Changing a minibinder against a phycobilisome rod linker

The target is the PBS-linker domain of the phycocyanin-associated 31.6 kDa phycobilisome rod linker polypeptide from Microchaete diplosiphon.

Target sequence: MPITTAASRLGTSAFSNAAPIELRSNTNKAEIAQVIAAIYRQVLGNDYVLQSERLKGLESLLTNGNITVQEFVRQLAKSNLYKSKFFSNNFHSRVTELNFKHLLGRAPYDESEIIYHLDLYQTKGYEADIDSYIDSAEYQTNFADNIVPYYRGFNNQLGQKTVGFTRIFQLYRGYATSDR

Starting binder sequence: MSEEELERQLRELLRSFRRYTRYFRRRAASGPGGSEEDRRAYRRFRRLFAADLERYLRRVARAR

The predicted pose of the binder on its target:
Amino acid sequence: MPITTAASRLGTSAFSNAAPIELRSNTNKAEIAQVIAAIYRQVLGNDYVLQSERLKGLESLLTNGNITVQEFVRQLAKSNLYKSKFFSNNFHSRVTELNFKHLLGRAPYDESEIIYHLDLYQTKGYEADIDSYIDSAEYQTNFADNIVPYYRGFNNQLGQKTVGFTRIFQLYRGYATSDR
Amino acid sequence: MSEEELERQLRELLRSFRRYTRYFRRRAASGPGGSEEDRRAYRRFRRLFAADLERYLRRVARAR
Repeated sequence: MPITTAASRLGTSAFSNAAPIELRSNTNKAEIAQVIAAIYRQVLGNDYVLQSERLKGLESLLTNGNITVQEFVRQLAKSNLYKSKFFSNNFHSRVTELNFKHLLGRAPYDESEIIYHLDLYQTKGYEADIDSYIDSAEYQTNFADNIVPYYRGFNNQLGQKTVGFTRIFQLYRGYATSDR
Repeated sequence: MSEEELERQLRELLRSFRRYTRYFRRRAASGPGGSEEDRRAYRRFRRLFAADLERYLRRVARAR
């Protein structure tokens, strides 16, 4: 079975070839904790978040069924935590690249996508720019309300996966500082 | 902040500036030549670059 997953055999990849993580109805607390960890890992770009950095109010709302994963992701991307990690310390074109990666699971395809979001940020502000990713047709098509965003560069473009997983390349998201 | 990190940030800023300046030059060369929308977008990009440069220079001043 050519699960081409040398990195996943080692068990160290942040983006293993596992299925997308989804919040389901009637889930238990352990599964919800896994969903929350996956959200933080995807949106904040690493495997660990300090306890003091966790957004416990949002976590409670998700655990209690009051919000969806999509709404958690939206509020996390608007939070001071996300802005302090990615907005305040990066040039604006890099901020846009990171938003694509964190919120849509891909790099921008070309300069016009970057320019579009830079203009939106300048004309309508940071939160409107975040909302444009979350409310996009692309977000809805790929993640709907309750699938945690994931890296899409190697997933099924055809929508029908018949061969299992492709090899995971660990090249791009090693350390946030070295990948900037 | 270390001198090495400041140098890396400057290279990133200049690379971004060159990339998007080239993008706007290509649009000017291949289109009807300076559509007003393209000119406004380029000015907005230049203002954003200036703001990024100013923030960078403040980081350099603090690291001194």

Every structure and binding outcome here comes from computation rather than experiment.

1. What happens if we change the binder's tyrosine 23 to histidine and aspartate 52 to tyrosine? Result: The variant ranks far lower, and the starting design remains the current lead. In that design, Tyr23 on the first helix rests against target Glu111, Ser112 and Ile115. Asp52 on the second helix touches target Phe91 and hydrogen bonds to both the backbone and side chain of target His92. The variant cannot be placed reliably, so its contacts are unknown, and neither change can be blamed alone.

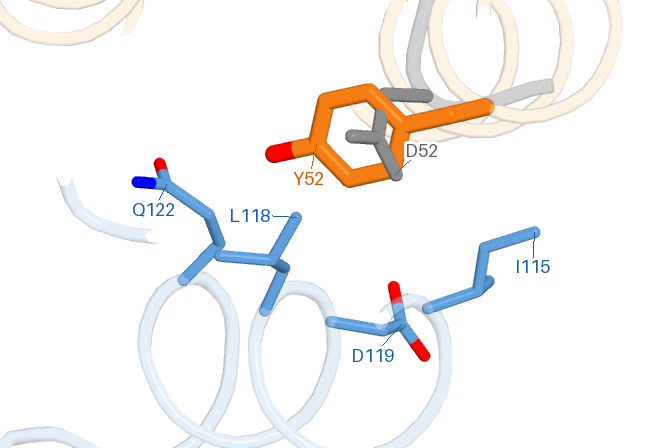
Aspartate 52 to tyrosine, with the old binder overlaid on the new pose: old side chain gray, new one orange, and target Ile115, Leu118, Asp119 and Gln122 blue. The close-ups each come from a single predicted structure, whose polar contacts are dashed; the text counts only contacts that most of the models share.

2. How does the binder fare with leucine 13 to phenylalanine? Result: The change is predicted to be neutral and is not kept. Either hydrophobic side chain reaches from the first helix to target Phe91. The pose shifts, adding contacts with target Asn89 and Phe91 while losing some with Ser93, Glu111 and Ile115, and these plausibly cancel.

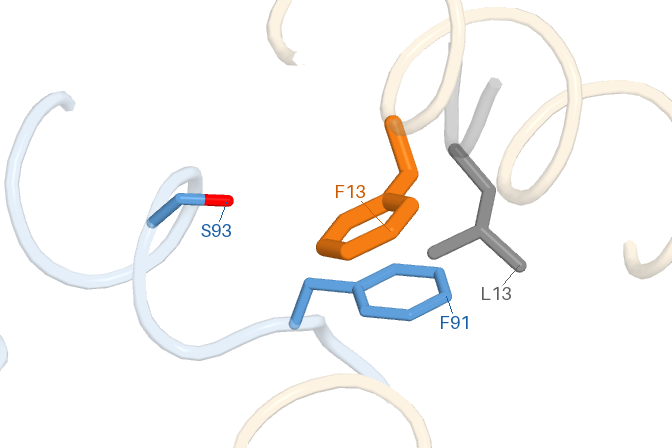
Leucine 13 to phenylalanine, with target Phe91 and Ser93.

3. What about glutamate 12 to aspartate together with arginine 55 to histidine? Result: The ranking is about the same, and the current lead stays. Binder position 12 only grazes the target, at Phe91 and Arg94 before and Tyr175 after. On the second helix, Arg55 hydrogen bonds to the backbone of target Asn90, whereas His55 merely brushes target Ser88. That bond therefore seems dispensable.

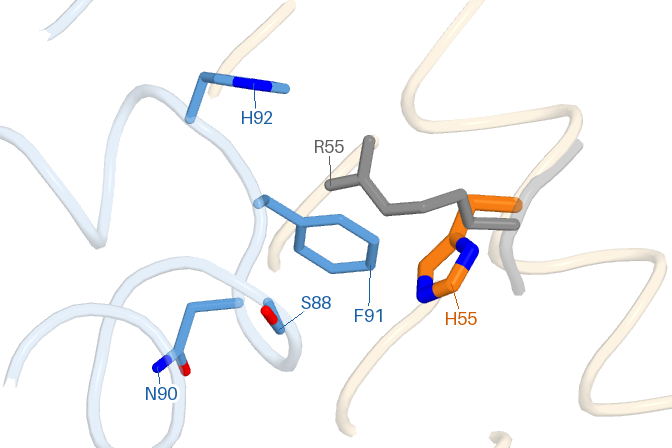
Arginine 55 to histidine, with target Ser88, Asn90, Phe91 and His92.

4. What follows from changing arginine 8 to glutamine and aspartate 52 to phenylalanine? Result: The pair is predicted to be strongly deleterious and is dropped. Binder Arg8 has no consistent partner in the current lead, while a phenylalanine side chain cannot reproduce Asp52's hydrogen bonds to target His92. Suspicion falls on position 52, though the changes come together and no dependable pose shows what happens.

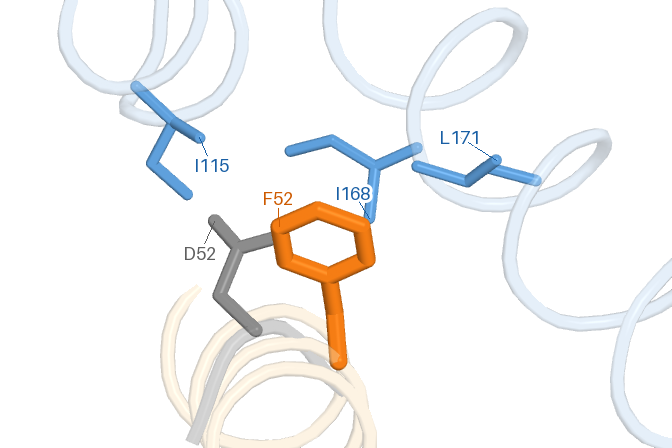
Aspartate 52 to phenylalanine, with the old binder overlaid on the new pose near target Ile115, Ile168 and Leu171.

5. Where does glutamine 9 to methionine leave us? Result: The modelled interaction is about as strong as before, so the current lead stands. Both side chains lie against target Phe91 from the first helix. Elsewhere, binder Arg8 gains a salt bridge to target Asp179, but binder Glu12 approaches that same negative charge, and polar links to target Ser93 and Glu111 disappear. The exchange appears roughly even.

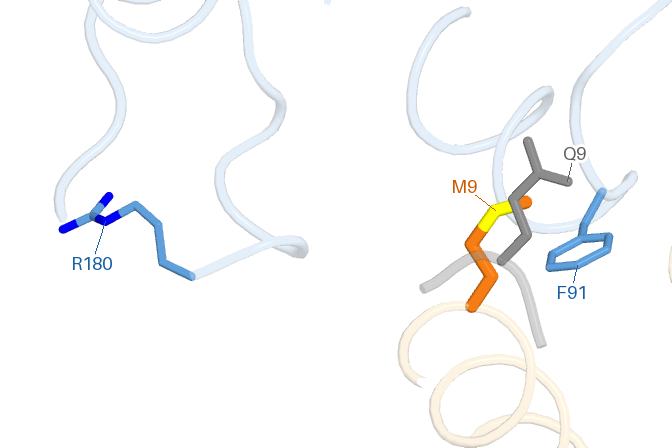
Glutamine 9 to methionine, with target Phe91 and Arg180.

6. What would you expect from serine 16 to glutamate plus leucine 48 to tyrosine? Result: This variant is expected to be a much weaker binder and is set aside. In the current lead, Ser16 on the first helix hydrogen bonds to target Ser93, and Leu48 on the second nestles among target His92, Leu118, Tyr121 and Gln122. Both replacements are larger and may crowd their sites, but the new pose is too uncertain to tell.

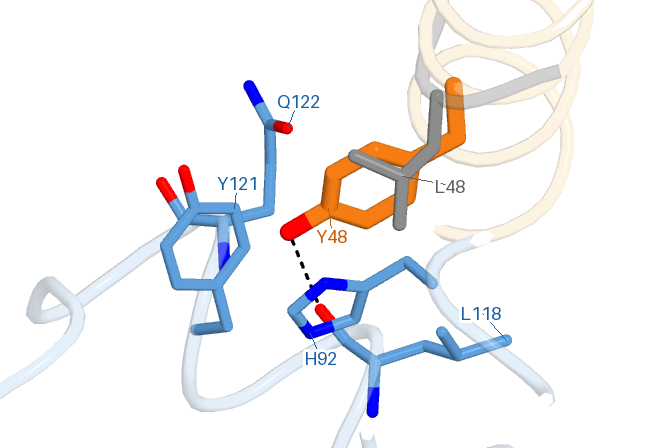
Leucine 48 to tyrosine, with the old binder overlaid on the new pose near target His92, Leu118, Tyr121 and Gln122.

7. And serine 16 to threonine, on its own? Result: The predicted effect is neutral, and serine stays. Threonine keeps a hydroxyl and adds a methyl group, yet only skims target Ser93, where serine makes a hydrogen bond. The salt bridge from binder Arg26 to target Glu111 also goes. Neither link looks essential.

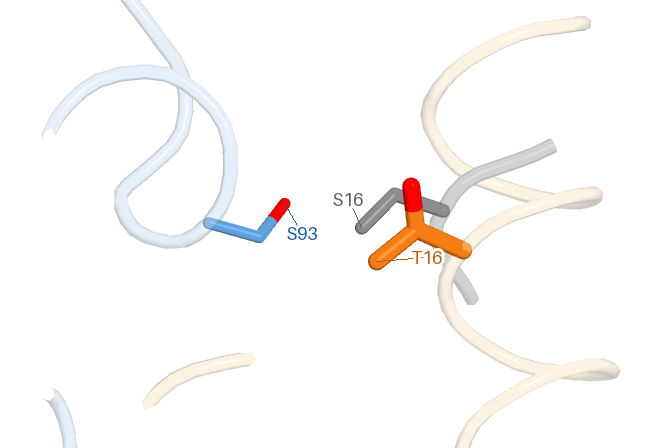
Serine 16 to threonine, with target Ser93.

8. How do tyrosine 20 to arginine and arginine 44 to histidine play out? Result: The variant probably ranks lower and is not adopted. On the first helix, Arg20 keeps tyrosine's contacts with target Glu111, Ile114 and Ile115 and adds salt bridges to Glu97 and Glu111. On the second, His44 still touches target Gln122, but loses the backbone hydrogen bond there and trades a salt bridge with target Asp119 for a hydrogen bond. The pose also shifts. Those losses, or a charge placed beside two isoleucines, may outweigh the new bridges.

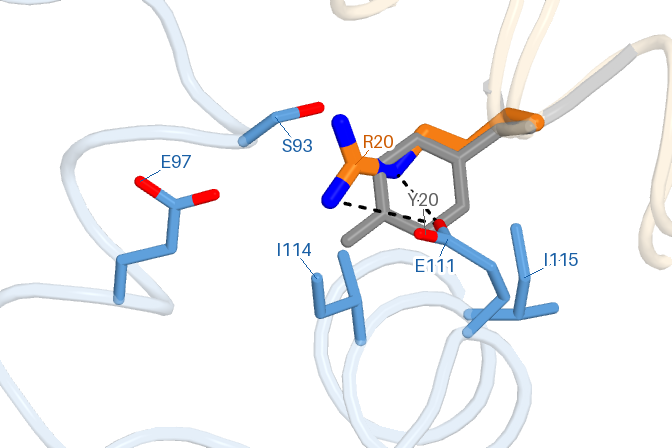
Tyrosine 20 to arginine, with the old binder overlaid on the new pose near target Glu97, Glu111, Ile114 and Ile115.

9. What does tyrosine 20 to leucine do? Result: It is predicted to be slightly beneficial, and this variant becomes the current lead. Leucine meets the same target residues, Glu111, Ile114 and Ile115, so the contacts alone do not explain the gain. A compact aliphatic side chain may simply fit the two isoleucines a little better.

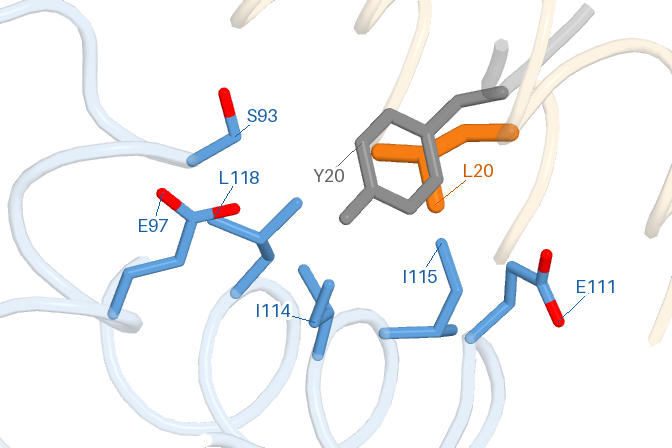
Tyrosine 20 to leucine, with target residues including Glu111, Ile114, Ile115 and Leu118.

10. With Leu20 now in the binder, what comes of tyrosine 56 to phenylalanine? Result: The variant ranks about level with the current lead, which stays. Either ring on the second helix leans against target Phe91, suggesting that the hydroxyl matters little. Elsewhere, a salt bridge to target Glu97 appears, one to Glu111 vanishes, and binder Arg8 nears the like charge of target Arg94.

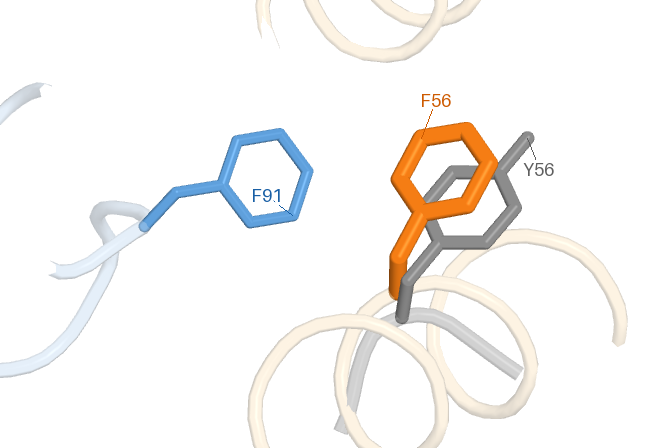
Tyrosine 56 to phenylalanine, with target Phe91.

11. What if we change phenylalanine 45 to threonine and leucine 48 to threonine? Result: Together they are predicted to destabilize the complex greatly, and neither is kept. In the current lead, Phe45 lightly touches target Leu118 and Gln122, while Leu48 fills the site these form with His92 and Tyr121. Small, polar threonines probably cover this patch poorly. No reliable pose emerges, and the two effects cannot be separated.

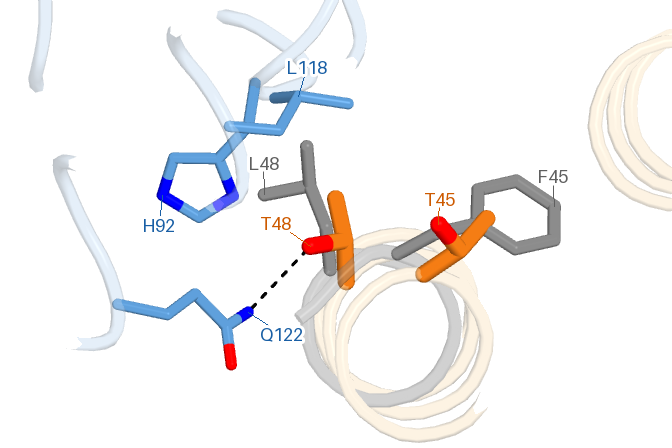
Leucine 48 to threonine and phenylalanine 45 to threonine, with the old binder overlaid on the new pose near target His92, Leu118 and Gln122.

12. How about tyrosine 23 to leucine with aspartate 52 to phenylalanine? Result: The modelled interaction gets much weaker, so the current lead holds. The variant's placement is uncertain, but it gives up both the ring that covers target Glu111, Ser112 and Ile115 and the carboxylate facing target His92. An aromatic residue at binder position 52 again accompanies a large drop, although losing Tyr23 may contribute.

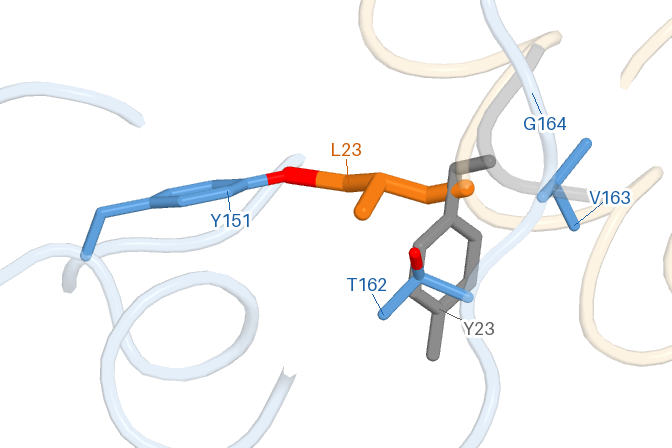
Tyrosine 23 to leucine, with the old binder overlaid on the new pose near target Tyr151, Thr162, Val163 and Gly164.

13. What happens when arginine 11 to lysine joins leucine 13 to phenylalanine? Result: The variant is expected to be a weaker binder and is discarded. Binder Arg11 has no lasting target contact, and Lys11 only grazes target Gln160. Phe13 meets target Phe91 as leucine does, but the binder adopts a different pose. Since Phe13 alone is neutral in the starting design, the lysine or the combination may be responsible; the local contacts do not say why.

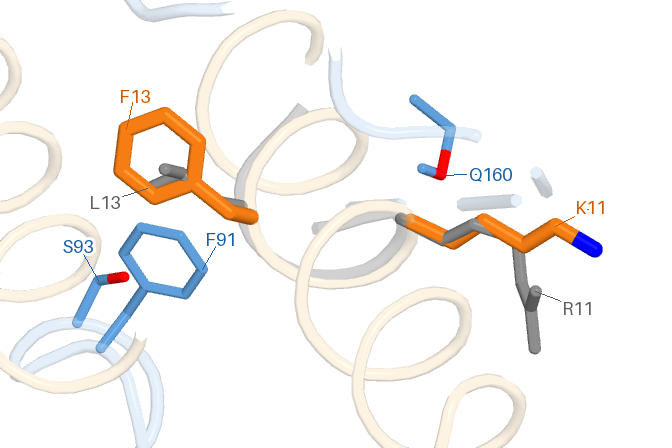
Leucine 13 to phenylalanine and arginine 11 to lysine, with the old binder overlaid on the new pose near target Phe91, Ser93 and Gln160.

14. What is the effect of arginine 19 to lysine? Result: The ranking hardly moves, and arginine stays. On the first helix, Arg19 forms a salt bridge with target Glu111, whereas Lys19 hydrogen bonds to the backbone of target Gln170. Among other adjustments, binder Arg8 pairs with target Asp179, which may help offset the lost bridge.

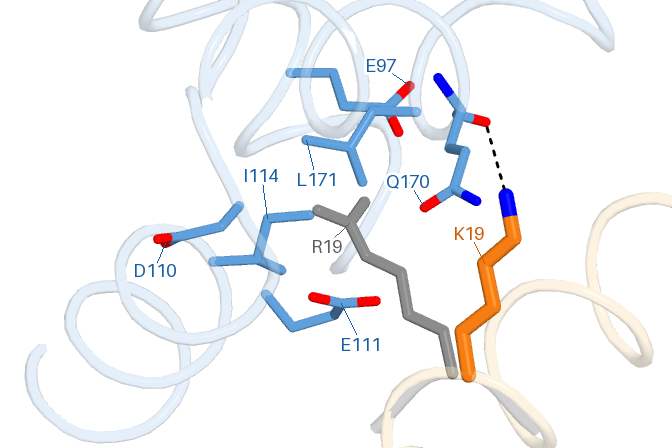
Arginine 19 to lysine, with target residues including Glu97, Glu111 and Gln170.

15. Where do leucine 20 to tyrosine and aspartate 52 to glutamate take us? Result: The predicted effect is strongly deleterious, and both changes are rejected. Restoring Tyr20, which faces target Glu111, Ile114 and Ile115 in the starting design, should undo only a slight gain. Glu52 is the sole difference from that design, so it likely explains the large drop and the lack of a trustworthy pose. The charge is unchanged, which suggests that the hydrogen bonds to target His92 depend on aspartate's shorter reach.

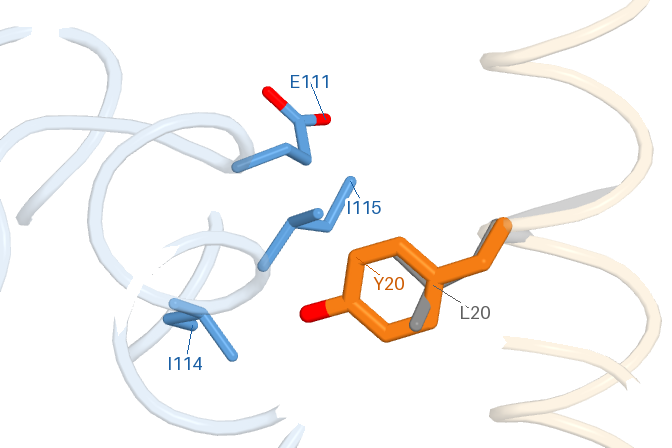
Leucine 20 to tyrosine, with the old binder overlaid on the new pose near target Glu111, Ile114 and Ile115.

16. What would you expect from arginine 11 to glutamate and leucine 13 to aspartate? Result: The modelled interaction gets much stronger, and both changes enter the current lead. Asp13 preserves leucine's contact with target Phe91 and adds a salt bridge to target Arg94, while position 11 has no regular partner before or after. As the pose shifts, binder Gln9 moves from target Phe91 to Arg94, and binder Leu10 and Phe45 settle against target Phe91 and Leu118, respectively. Binder Arg26 and Arg55 lose their polar links. The new bridge, which neither leucine nor phenylalanine can form, is the likeliest explanation, but Glu11 may also contribute.

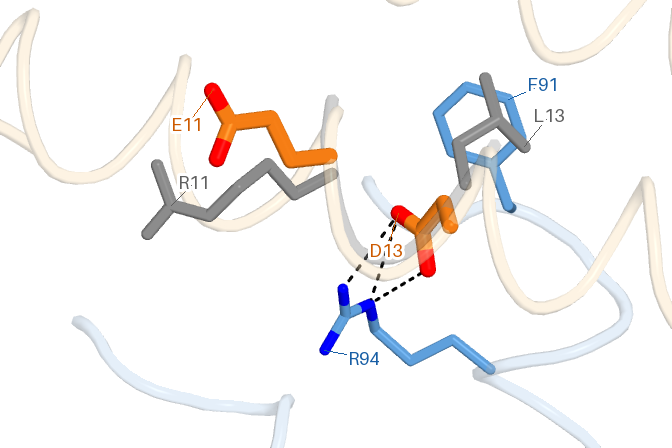
Leucine 13 to aspartate and arginine 11 to glutamate, with the old binder overlaid on the new pose near target Phe91 and Arg94.

17. How does the binder fare with glutamine 9 to methionine and alanine 41 to arginine? Result: The pair is predicted to stabilize the complex, and the variant becomes the current lead. Met9 retains glutamine's packing and backbone hydrogen bond with target Arg94. On the second helix, Ala41 scarcely reaches target Asp119, whereas the long, positive Arg41 lies against it and forms a salt bridge. That bridge plausibly drives the gain, especially as Met9 is neutral in variant 5. However, Met9 now has different surroundings and the pose shifts again, so the credit remains uncertain.

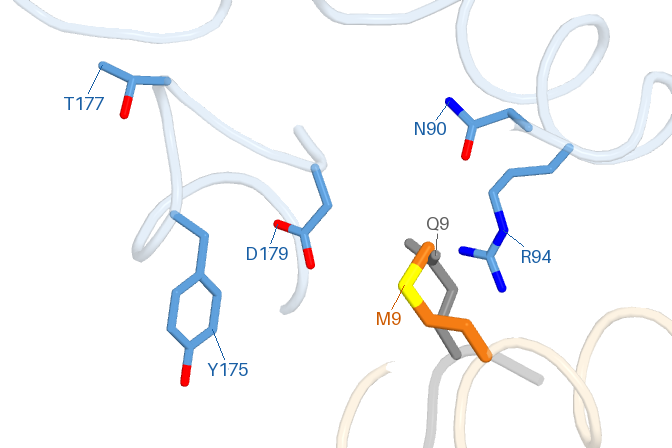
Glutamine 9 to methionine, with target Asn90, Arg94, Tyr175, Thr177 and Asp179.

Variant 17 is the best design overall and ranks far higher than the start. It carries glutamine 9 to methionine, arginine 11 to glutamate, leucine 13 to aspartate, tyrosine 20 to leucine and alanine 41 to arginine.

Final binder sequence: MSEEELERMLEEDLRSFRRLTRYFRRRAASGPGGSEEDRRRYRRFRRLFAADLERYLRRVARAR

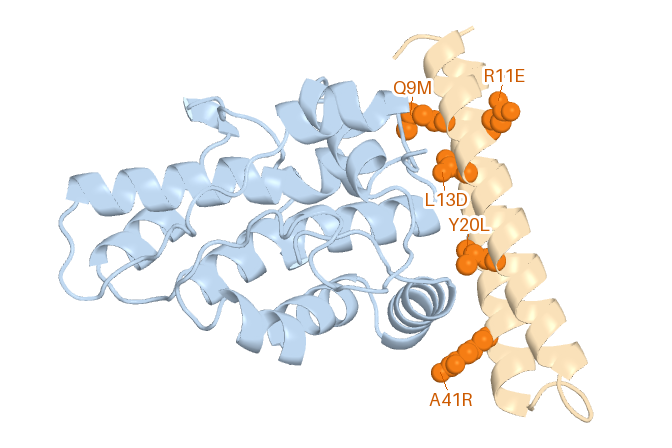
The whole final complex, with the target pale blue, the binder pale orange and the side chains that differ from the start as orange spheres.

So what does this target want from a binder? The predictions favor aspartate at binder position 52, hydrogen bonded to target His92, and leucine at 48, seated among target His92, Leu118, Tyr121 and Gln122. They also favor hydrophobic cover on either side. Binder Leu20, Tyr23 and Phe24 gather around target Ile115, with leucine slightly preferred to tyrosine at 20, while binder Leu10, Phe49, Leu53 and Tyr56 surround target Phe91.

Around this core, the predictions favor complementary charges: binder Glu12 and Asp13 facing target Arg94, and binder Arg41 and Arg44 facing target Asp119. The gains involving Asp13 and Arg41 each come with a second change, so their individual roles are inferred. Conservative changes at binder positions 12, 16, 19 and 56 appear tolerated.

The predictions argue most clearly against replacing binder Asp52, even with glutamate. On the less direct evidence of paired changes, they also disfavor a bulky aromatic or small polar residue at 48 and the loss of Tyr23. Finally, an added salt bridge does not always raise the ranking, so weigh it against whatever the rest of the interface gives up.